# Side-chain changes in a minibinder against ribosomal protein bL21

A surface built largely of β-strands poses a mixed chemical problem: exposed hydrocarbon needs covering, while backbone groups and charged side chains need partners to replace the water they lose. The target here was large ribosomal subunit protein bL21 from Endomicrobium trichonymphae, and the binder had 65 residues. All structures and binding outcomes were computed, and none was measured.

Target sequence: MYAIIKTGGKQYKVEKGVSLVVEKLKGVEAGQEVILREVLLLADGEKLTVGKPIIESARVVAKVVSQKRGPKVLVFKRKPKKGYKKLQGHRQYVTELEITGINT

Starting binder: GMEEDVERAMREMKSWDEVMAIMHRMVEEYSSPRAIRRAADRIINWMIKNGIDVVVAGEENLLNQ

Computed backbone of the complex, before any changes:
């Protein structure tokens, strides 16, 4: 069983028991429960539910592990020869979550 | 058929919104839940492997932006 969720402008494949690092969620602290309501797709056994764009009845439950500023990420300002990732100095605030349940 | 839809999605799709449209079409047009689920998994796993718009949980960073 897994879900696709949207948070912070990004889509994530999640399963119960995995950790997830997302853009900072405001108003929560380590140890608190959060409910992720933008569930885009749910795969449960052979049943596939596709949102329009969200599945209104679905929720992903997570526990906040930490609120922190992420490490400095180098993002390239010009096209690199390897053709991926721009390099410039950037640190973003992130929330680490543990997925505790996927509920309908 | 469904195999052609999967191959087209993997060849041409660059975003979750485009893939969602294919997913809706598969759910409406085909009758085997098992086959639809396998097709969806193939597309999503391909997106993750190629860094296309979906991040798998369990990674410690926000790569694939």
């Amino acid at each position: 069983m897994y879900a696709i969720i949207k948070t912070g402008g990004k889509q994530y494949k999640v399963e119960k028991g995995v950790s997830l690092v997302v853009e900072k969620l405001k108003g929560v602290e380590a140890g608190q429960e959060v409910i992720l309501r933008e569930v885009l797709l749910l795969a449960d056994g052979e049943k596939l539910t596709v949102g329009k764009p969200i599945i209104e009845s679905a929720r992903v439950v997570a526990k906040v592990v930490s609120q922190k500023r992420g490490p400095k990420v180098l993002v390239f300002k010009r096209k690199p020869k390897k053709g991926y990732k721009k390099l410039q100095g950037h640190r973003q605030y992130v929330t680490e979550l543990e997925i505790t349940g996927i509920n309908t | 058929g469904m195999e052609e839809d999967v191959e087209r999605a993997m060849r041409e799709m660059k975003s979750w919104d485009e893939v969602m449209a294919i997913m809706h079409r598969m759910v409406e047009e085909y009758s085997s839940p098992r086959a639809i689920r396998r097709a969806a998994d193939r597309i999503i796993n391909w997106m993750i492997k190629n860094g296309i718009d979906v991040v798998v949980a369990g990674e410690e960073n926000l790569l694939n932006q």

Binder helices 2 and 3 lay against the target, and the following loop paired with it backbone to backbone before helix 4. Each step changed the running best, initially the starting binder. Changed residues always belong to the binder.

## The helical face

Step 1 combined Arg34Lys, Arg37Phe and Glu59Asp. Arg34 had formed a salt bridge with target Glu46, Arg37 had hydrogen-bonded to the target Gly45 backbone, and Glu59 had no steady contact. In our computational screen, the set was predicted to weaken binding. Lys34 kept the bridge, but Phe37 could only pack, so the missing hydrogen bond may have mattered.

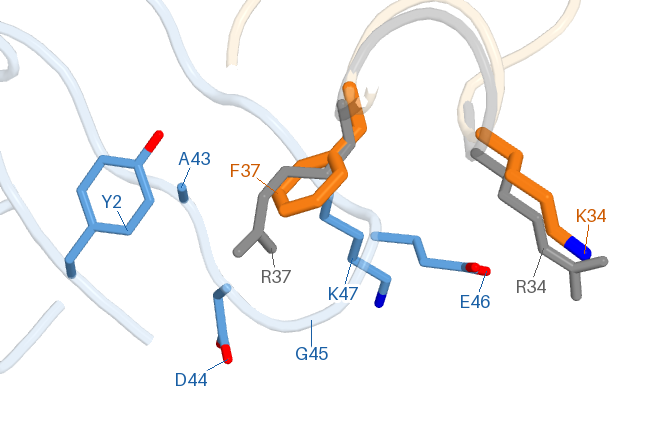
Arg37Phe and Arg34Lys near target Ala43, Gly45 and Glu46, with old side chains gray, new ones orange and target residues blue. The close-ups each come from a single predicted structure, whose polar contacts are dashed; a bond that most other predictions lack is treated as absent in the text.

Step 2 introduced Trp16Ile, Ile44Asp and Glu60Leu. Trp16 and Ile44 had shared target Ile4 and Leu41, while Glu60 had grazed target Ser19 and Val21. The predicted effect on binding was strongly negative. No reliable complex emerged, plausibly because a hydrophobic patch lost a large ring and received a charge.

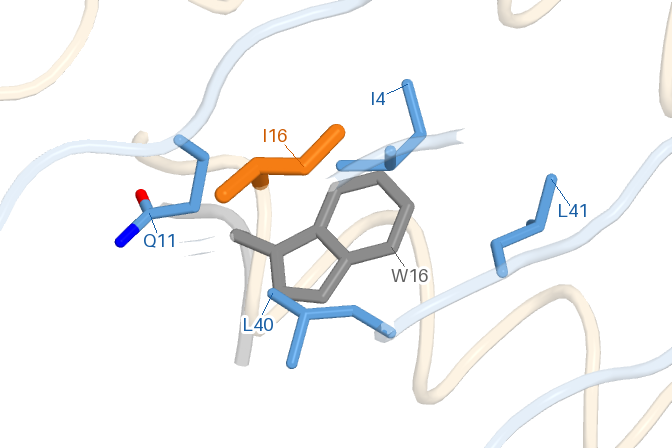
Trp16Ile, overlaid on the earlier pose, with target Ile4, Gln11, Leu40 and Leu41.

Step 3 paired Asp41Met with Leu62Trp. Asp41 had hydrogen-bonded to target Tyr2, and Leu62 had rested on target Val21, Val22 and Val94. If tested, the pair would be expected to fall far behind the running best. Met41 hardly reached the tyrosine, and Trp62 lost the valine at target position 22. Either the lost polar bond or the added bulk could have contributed.

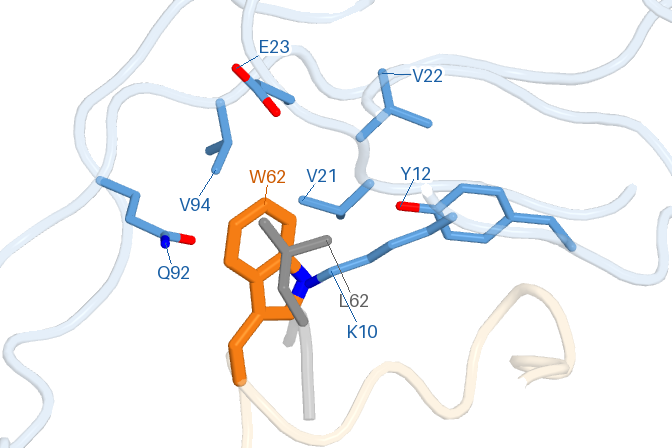
Leu62Trp beside target Val21, Val22 and Val94.

## The loop and helix 3

Step 4 made Asp53Gln, Val54Thr and Val55Ser. Asp53 and Val54 had touched the target only lightly, whereas Val55 had paired with the backbone of target Gln11 and Lys13 and packed on Tyr12. Bearing these substitutions, the binder was predicted to bind less strongly. The pose shifted, and Ser55 and binder Ala57 both lost their pairing. Serine favors strands less than valine, which may have loosened the loop.

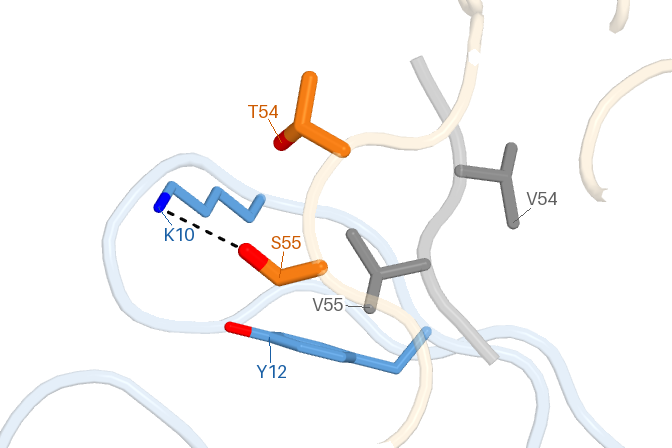
Val54Thr and Val55Ser near target Lys10 and Tyr12, with the old binder overlaid on the new pose.

Step 5 combined Arg34Met, Arg37Tyr and Val54Thr. Both arginines had lain against target Glu46, and Val54 had brushed the strand around Tyr12. The screen predicted much weaker binding. The binder could not be placed with confidence; removing both positive charges near the glutamate was one possible cause.

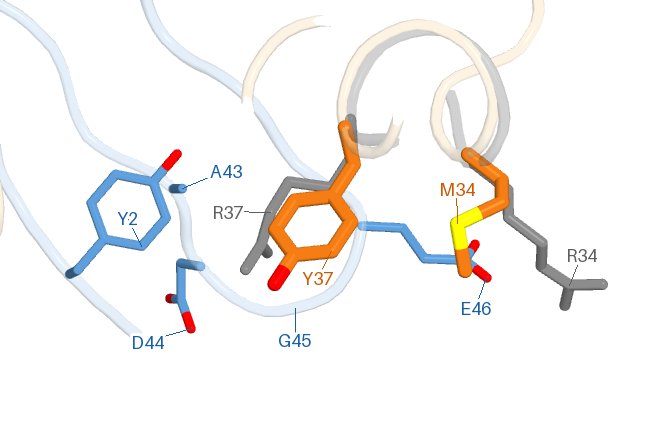
Arg37Tyr and Arg34Met, overlaid on the earlier pose, near target Gly45 and Glu46.

Step 6 introduced Asp41Asn, Ile44Thr and Leu62Val, at residues that had met target Tyr2, the Ile4 patch and Val21, respectively. The computed effect was strongly negative. Asn41 kept the hydrogen bond, but Thr44 made only glancing contact and Val62 nothing steady, suggesting that smaller side chains left hydrophobic surface uncovered.

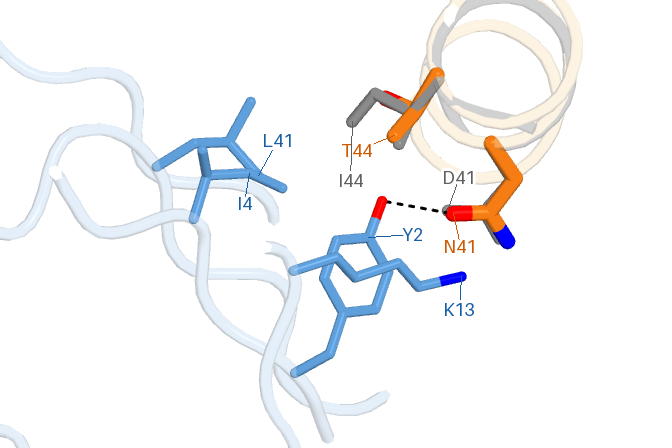
Ile44Thr and Asp41Asn with target Tyr2, Ile4 and Leu41.

Step 7 made Ala40Val, Asp41Lys and Gln65Val. Ala40 had packed on target Leu48 and Asp41 had bonded to target Tyr2, while Gln65 had no regular partner. In a test, this variant would be expected to trail the running best by a wide margin. The binder shifted, with Val40 still on the leucine but Lys41 away from the tyrosine. Charge reversal or crowding could have displaced the helix.

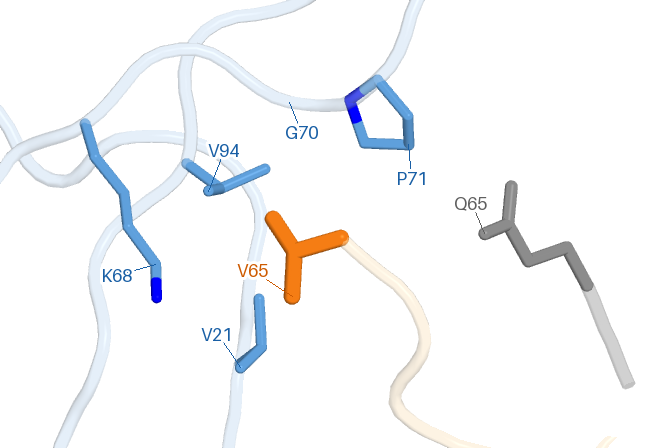
Gln65Val near target Lys68 and Pro71, with the old binder overlaid on the new pose.

## The rim and the strand pairing

Step 8 combined Asp17Ser, His24Asn and Arg34Lys. Asp17 had no steady contact, His24 had bonded to the target Gly51 backbone, and Arg34 had bridged to target Glu46. So substituted, the binder was predicted to bind about as strongly as before. Asn24 reproduced the histidine's contacts. Lys34 lost the salt bridge, which therefore seemed dispensable.

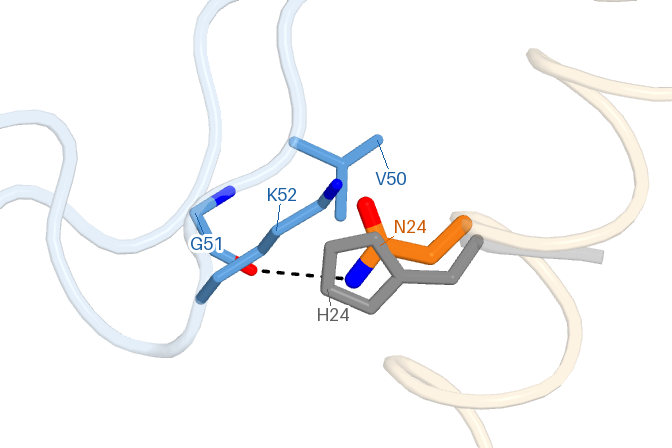
His24Asn with target Val50, Gly51 and Lys52.

Step 9 introduced Arg34Tyr, Val55Ile and Glu59Met, replacing the partner of target Glu46, the residue on target Tyr12 and an unengaged glutamate. The screen predicted essentially unchanged binding. Tyr34 packed without a bridge, while Ile55 kept the backbone pairing and also reached target Lys10. Isoleucine, β-branched like valine, probably preserved the strand geometry.

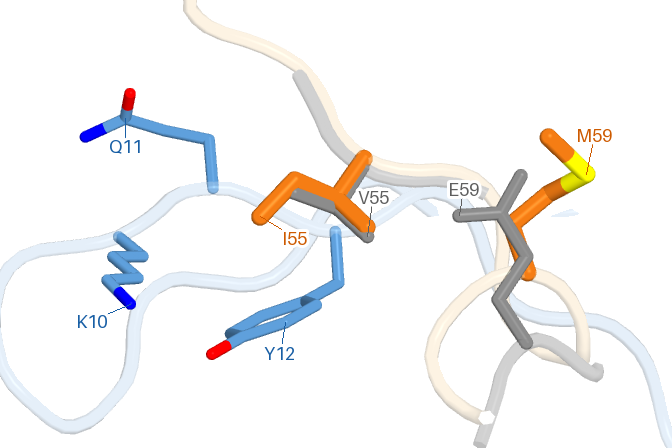
Val55Ile and Glu59Met, with target Lys10, Gln11 and Tyr12.

Step 10 made Ile44Thr, Asp53Glu and Val54Glu. Ile44 had covered target Tyr2, Ile4 and Leu41, and the loop residues had skimmed target Gln11. The modelled effect on binding was negative. Thr44 traded its packing for a hydrogen bond to the tyrosine, Glu54 lay on target Lys10, and binder Val55 lost part of its pairing. The new contacts apparently did not repay those losses.

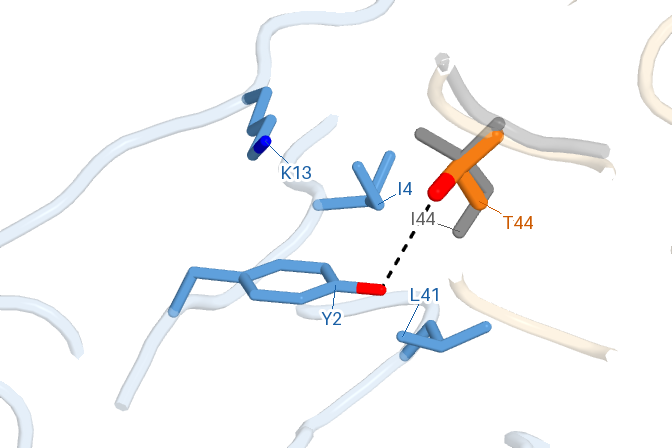
Ile44Thr among target Tyr2, Ile4 and Leu41.

Step 11 paired Asp53Glu with Glu60Leu, at residues that had grazed target Gln11 and Val21, respectively. If tested, the pair should come out roughly level with the running best, by prediction. Neither new side chain engaged firmly, suggesting that their companion changes had caused the losses in steps 2 and 10.

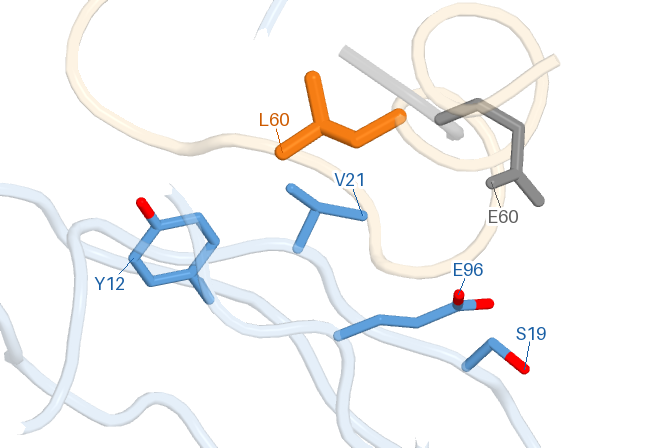
Glu60Leu near target Ser19 and Val21.

Step 12 combined Arg34Lys, Val56Ile and Glu60Gln. Arg34 had bridged to target Glu46, while Val56 and Glu60 had lightly touched target Lys13 and Val21. With these substitutions, predicted binding strength stayed about the same. Gln60 packed on target Leu20 and Val21 and bonded to the latter's backbone, and the salt bridge disappeared. These differences may have been minor or may have cancelled.

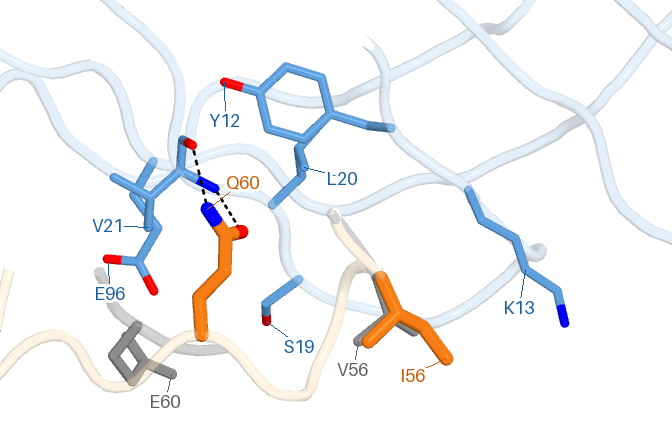
Glu60Gln and Val56Ile with target Lys13, Leu20 and Val21.

Step 13 introduced Asp41Glu, Ala57Val and Gln65Lys. Asp41 had bonded to target Tyr2, Ala57 had paired with target Lys13 and packed on Val14, Val18 and Leu20, and Gln65 had been free. The screen predicted weaker binding. Glu41 kept its bond and Lys65 reached target Pro71, but Val57 retained only target Val18, and binder Gly58 lost its pairing with target Ser19. Valine was probably too bulky so close to the strand.

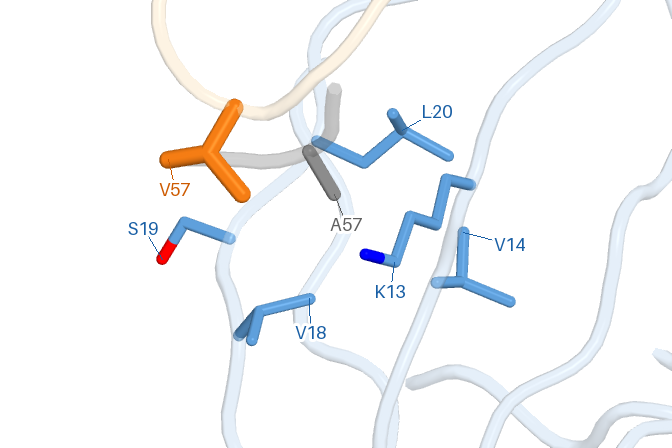
Ala57Val against target Lys13, Val14, Val18 and Leu20.

## Helix 2 and the Lys13 region

Step 14 paired Val27Gln with Val55Ile. Val27 had scarcely reached target Leu48 and Val50, and Val55 had paired with the strand at target Tyr12. The predicted effect was positive, and the variant became the running best. Gln27 hydrogen-bonded to the target Leu48 backbone, Ile55 preserved the pairing, and binder Asp53 gained bonds to target Gln11. Since Ile55 had appeared in the neutral step 9, the glutamine was the likelier contributor, although it was never isolated.

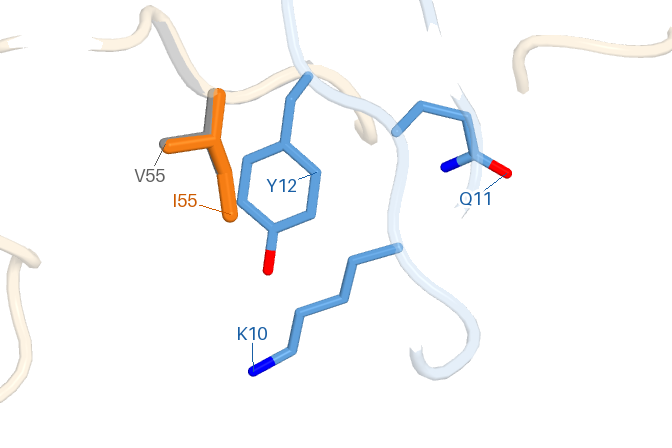
Val55Ile beside target Lys10, Gln11 and Tyr12.

Step 15 made Trp16Phe, Met20Gln and Asn61Gln. Trp16 had covered target Ile4, Gln11, Leu40 and Leu41, Met20 had rested on target Val50 and Pro53, and Asn61 had brushed target Val21. In a test, the variant would be expected to come out ahead of the running best, and it was carried forward. Phe16 kept the hydrophobic contacts. Gln20 retained the methionine's packing and bonded to the backbone of target Leu40, Gly51 and Pro53, plausibly satisfying polar groups that methionine could not.

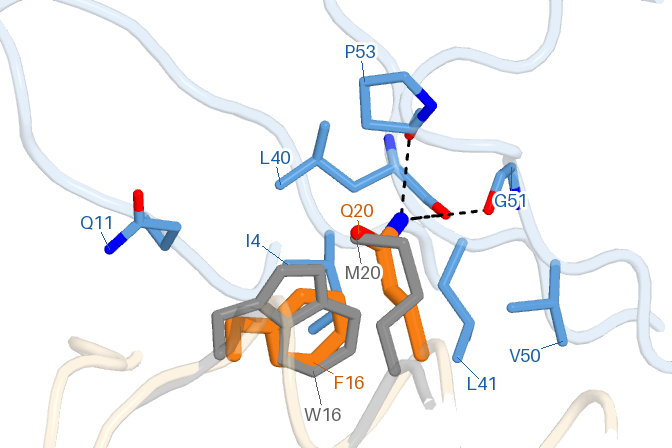
Trp16Phe and Met20Gln with target Ile4, Leu40, Leu41, Gly51 and Pro53.

Step 16 combined Asn45Asp, Val56Leu and Glu60Asp. Asn45 had hydrogen-bonded to target Lys13, Val56 had grazed it, and Glu60 by then had no steady partner. Bearing these substitutions, the binder was predicted to bind more strongly, and all were retained. Asp45 formed a salt bridge with the lysine and Leu56 packed against it, an arrangement that probably suited both its charged tip and its hydrocarbon stem.

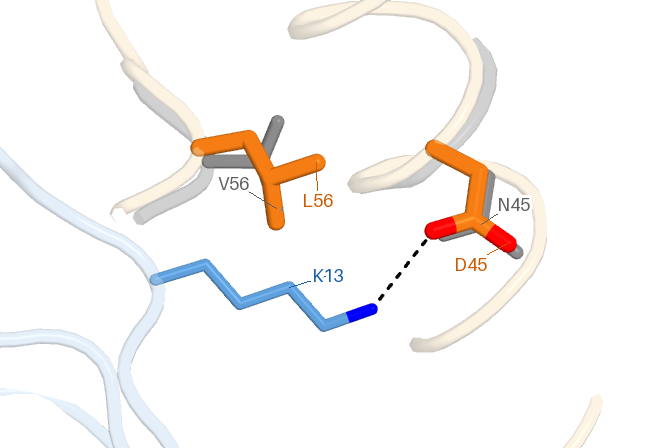
Asn45Asp and Val56Leu around target Lys13.

## The hydrophobic patch and the loop

Step 17 introduced Phe16Leu, Ala40Ile and Ile44Glu. Phe16 and Ile44 had shared target Ile4 and Leu41, and Ala40 had sat on target Leu48. The screen predicted far weaker binding. No dependable pose was found. As in step 2, ring loss at position 16 coincided with a charge at 44, so their effects could not be separated.

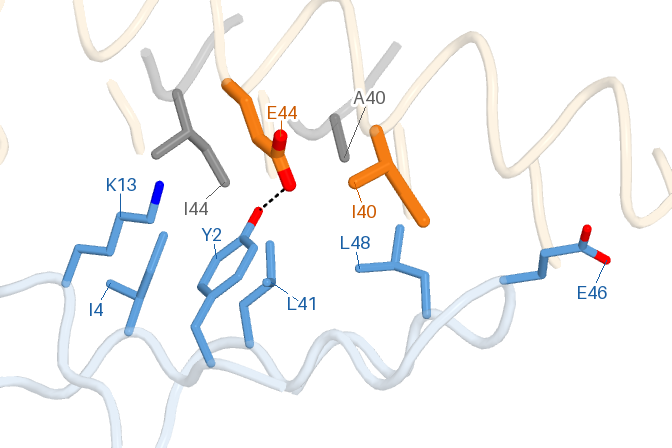
Ile44Glu and Ala40Ile, overlaid on the earlier pose, with target Ile4, Leu41 and Leu48.

Step 18 made Val54Tyr, Gly58His and Leu62Val. Val54 had skimmed target Gln11, Gly58 had paired with target Ser19, and Leu62 had come to rest on target Pro71. The computed effect was strongly negative. Tyr54 reached target Lys10 and His58 target Val18, but the Ser19 pairing vanished, binder Ile55 lost much of its hold, and Val62 disengaged. The larger side chains may have pried the loop away.

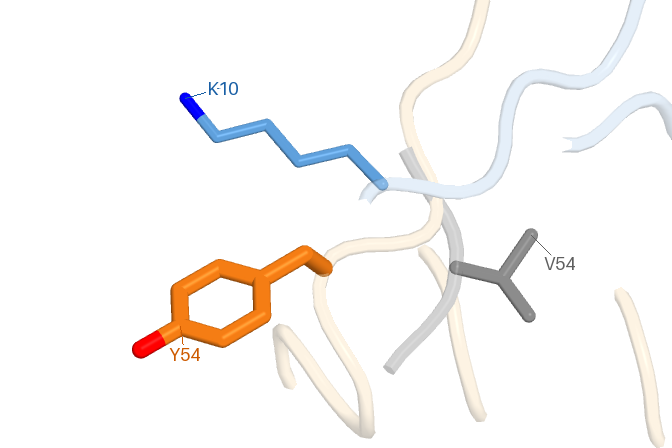
Val54Tyr near target Lys10, with the old binder overlaid on the new pose.

## What the target wants from a binder

The best design overall came from step 16 and carried the changes of steps 14, 15 and 16. Its modelled interface was confident, and its predicted binding far exceeded that of the starting binder.

Final binder: GMEEDVERAMREMKSFDEVQAIMHRMQEEYSSPRAIRRAADRIIDWMIKNGIDVILAGEDQLLNQ

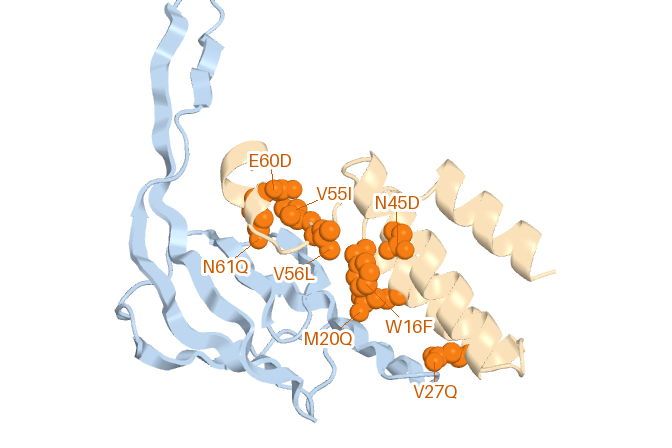
The final complex, with the target pale blue, the binder pale orange and side chains differing from the start as orange spheres.

Because changes came in groups, each preference remains an inference. The predictions favored an aromatic residue at binder position 16 and isoleucine at 44, covering target Ile4 and Leu41. Around them, they favored side chains that bonded to target backbone: glutamine at 20 and 27, histidine or asparagine at 24, and arginine at 37. Aspartate suited 41, facing target Tyr2, and 45, where it shared target Lys13 with binder Leu56. The loop fared best with valine or isoleucine at 55, alanine at 57 and glycine at 58, followed by leucine at 62. Positions 34, 53, 59 and 60 appeared tolerant.

The predictions argued against polar or charged residues at 44, against bulk at 40, 57 or 58, and against replacing Val54 or otherwise disturbing the loop's backbone pairing.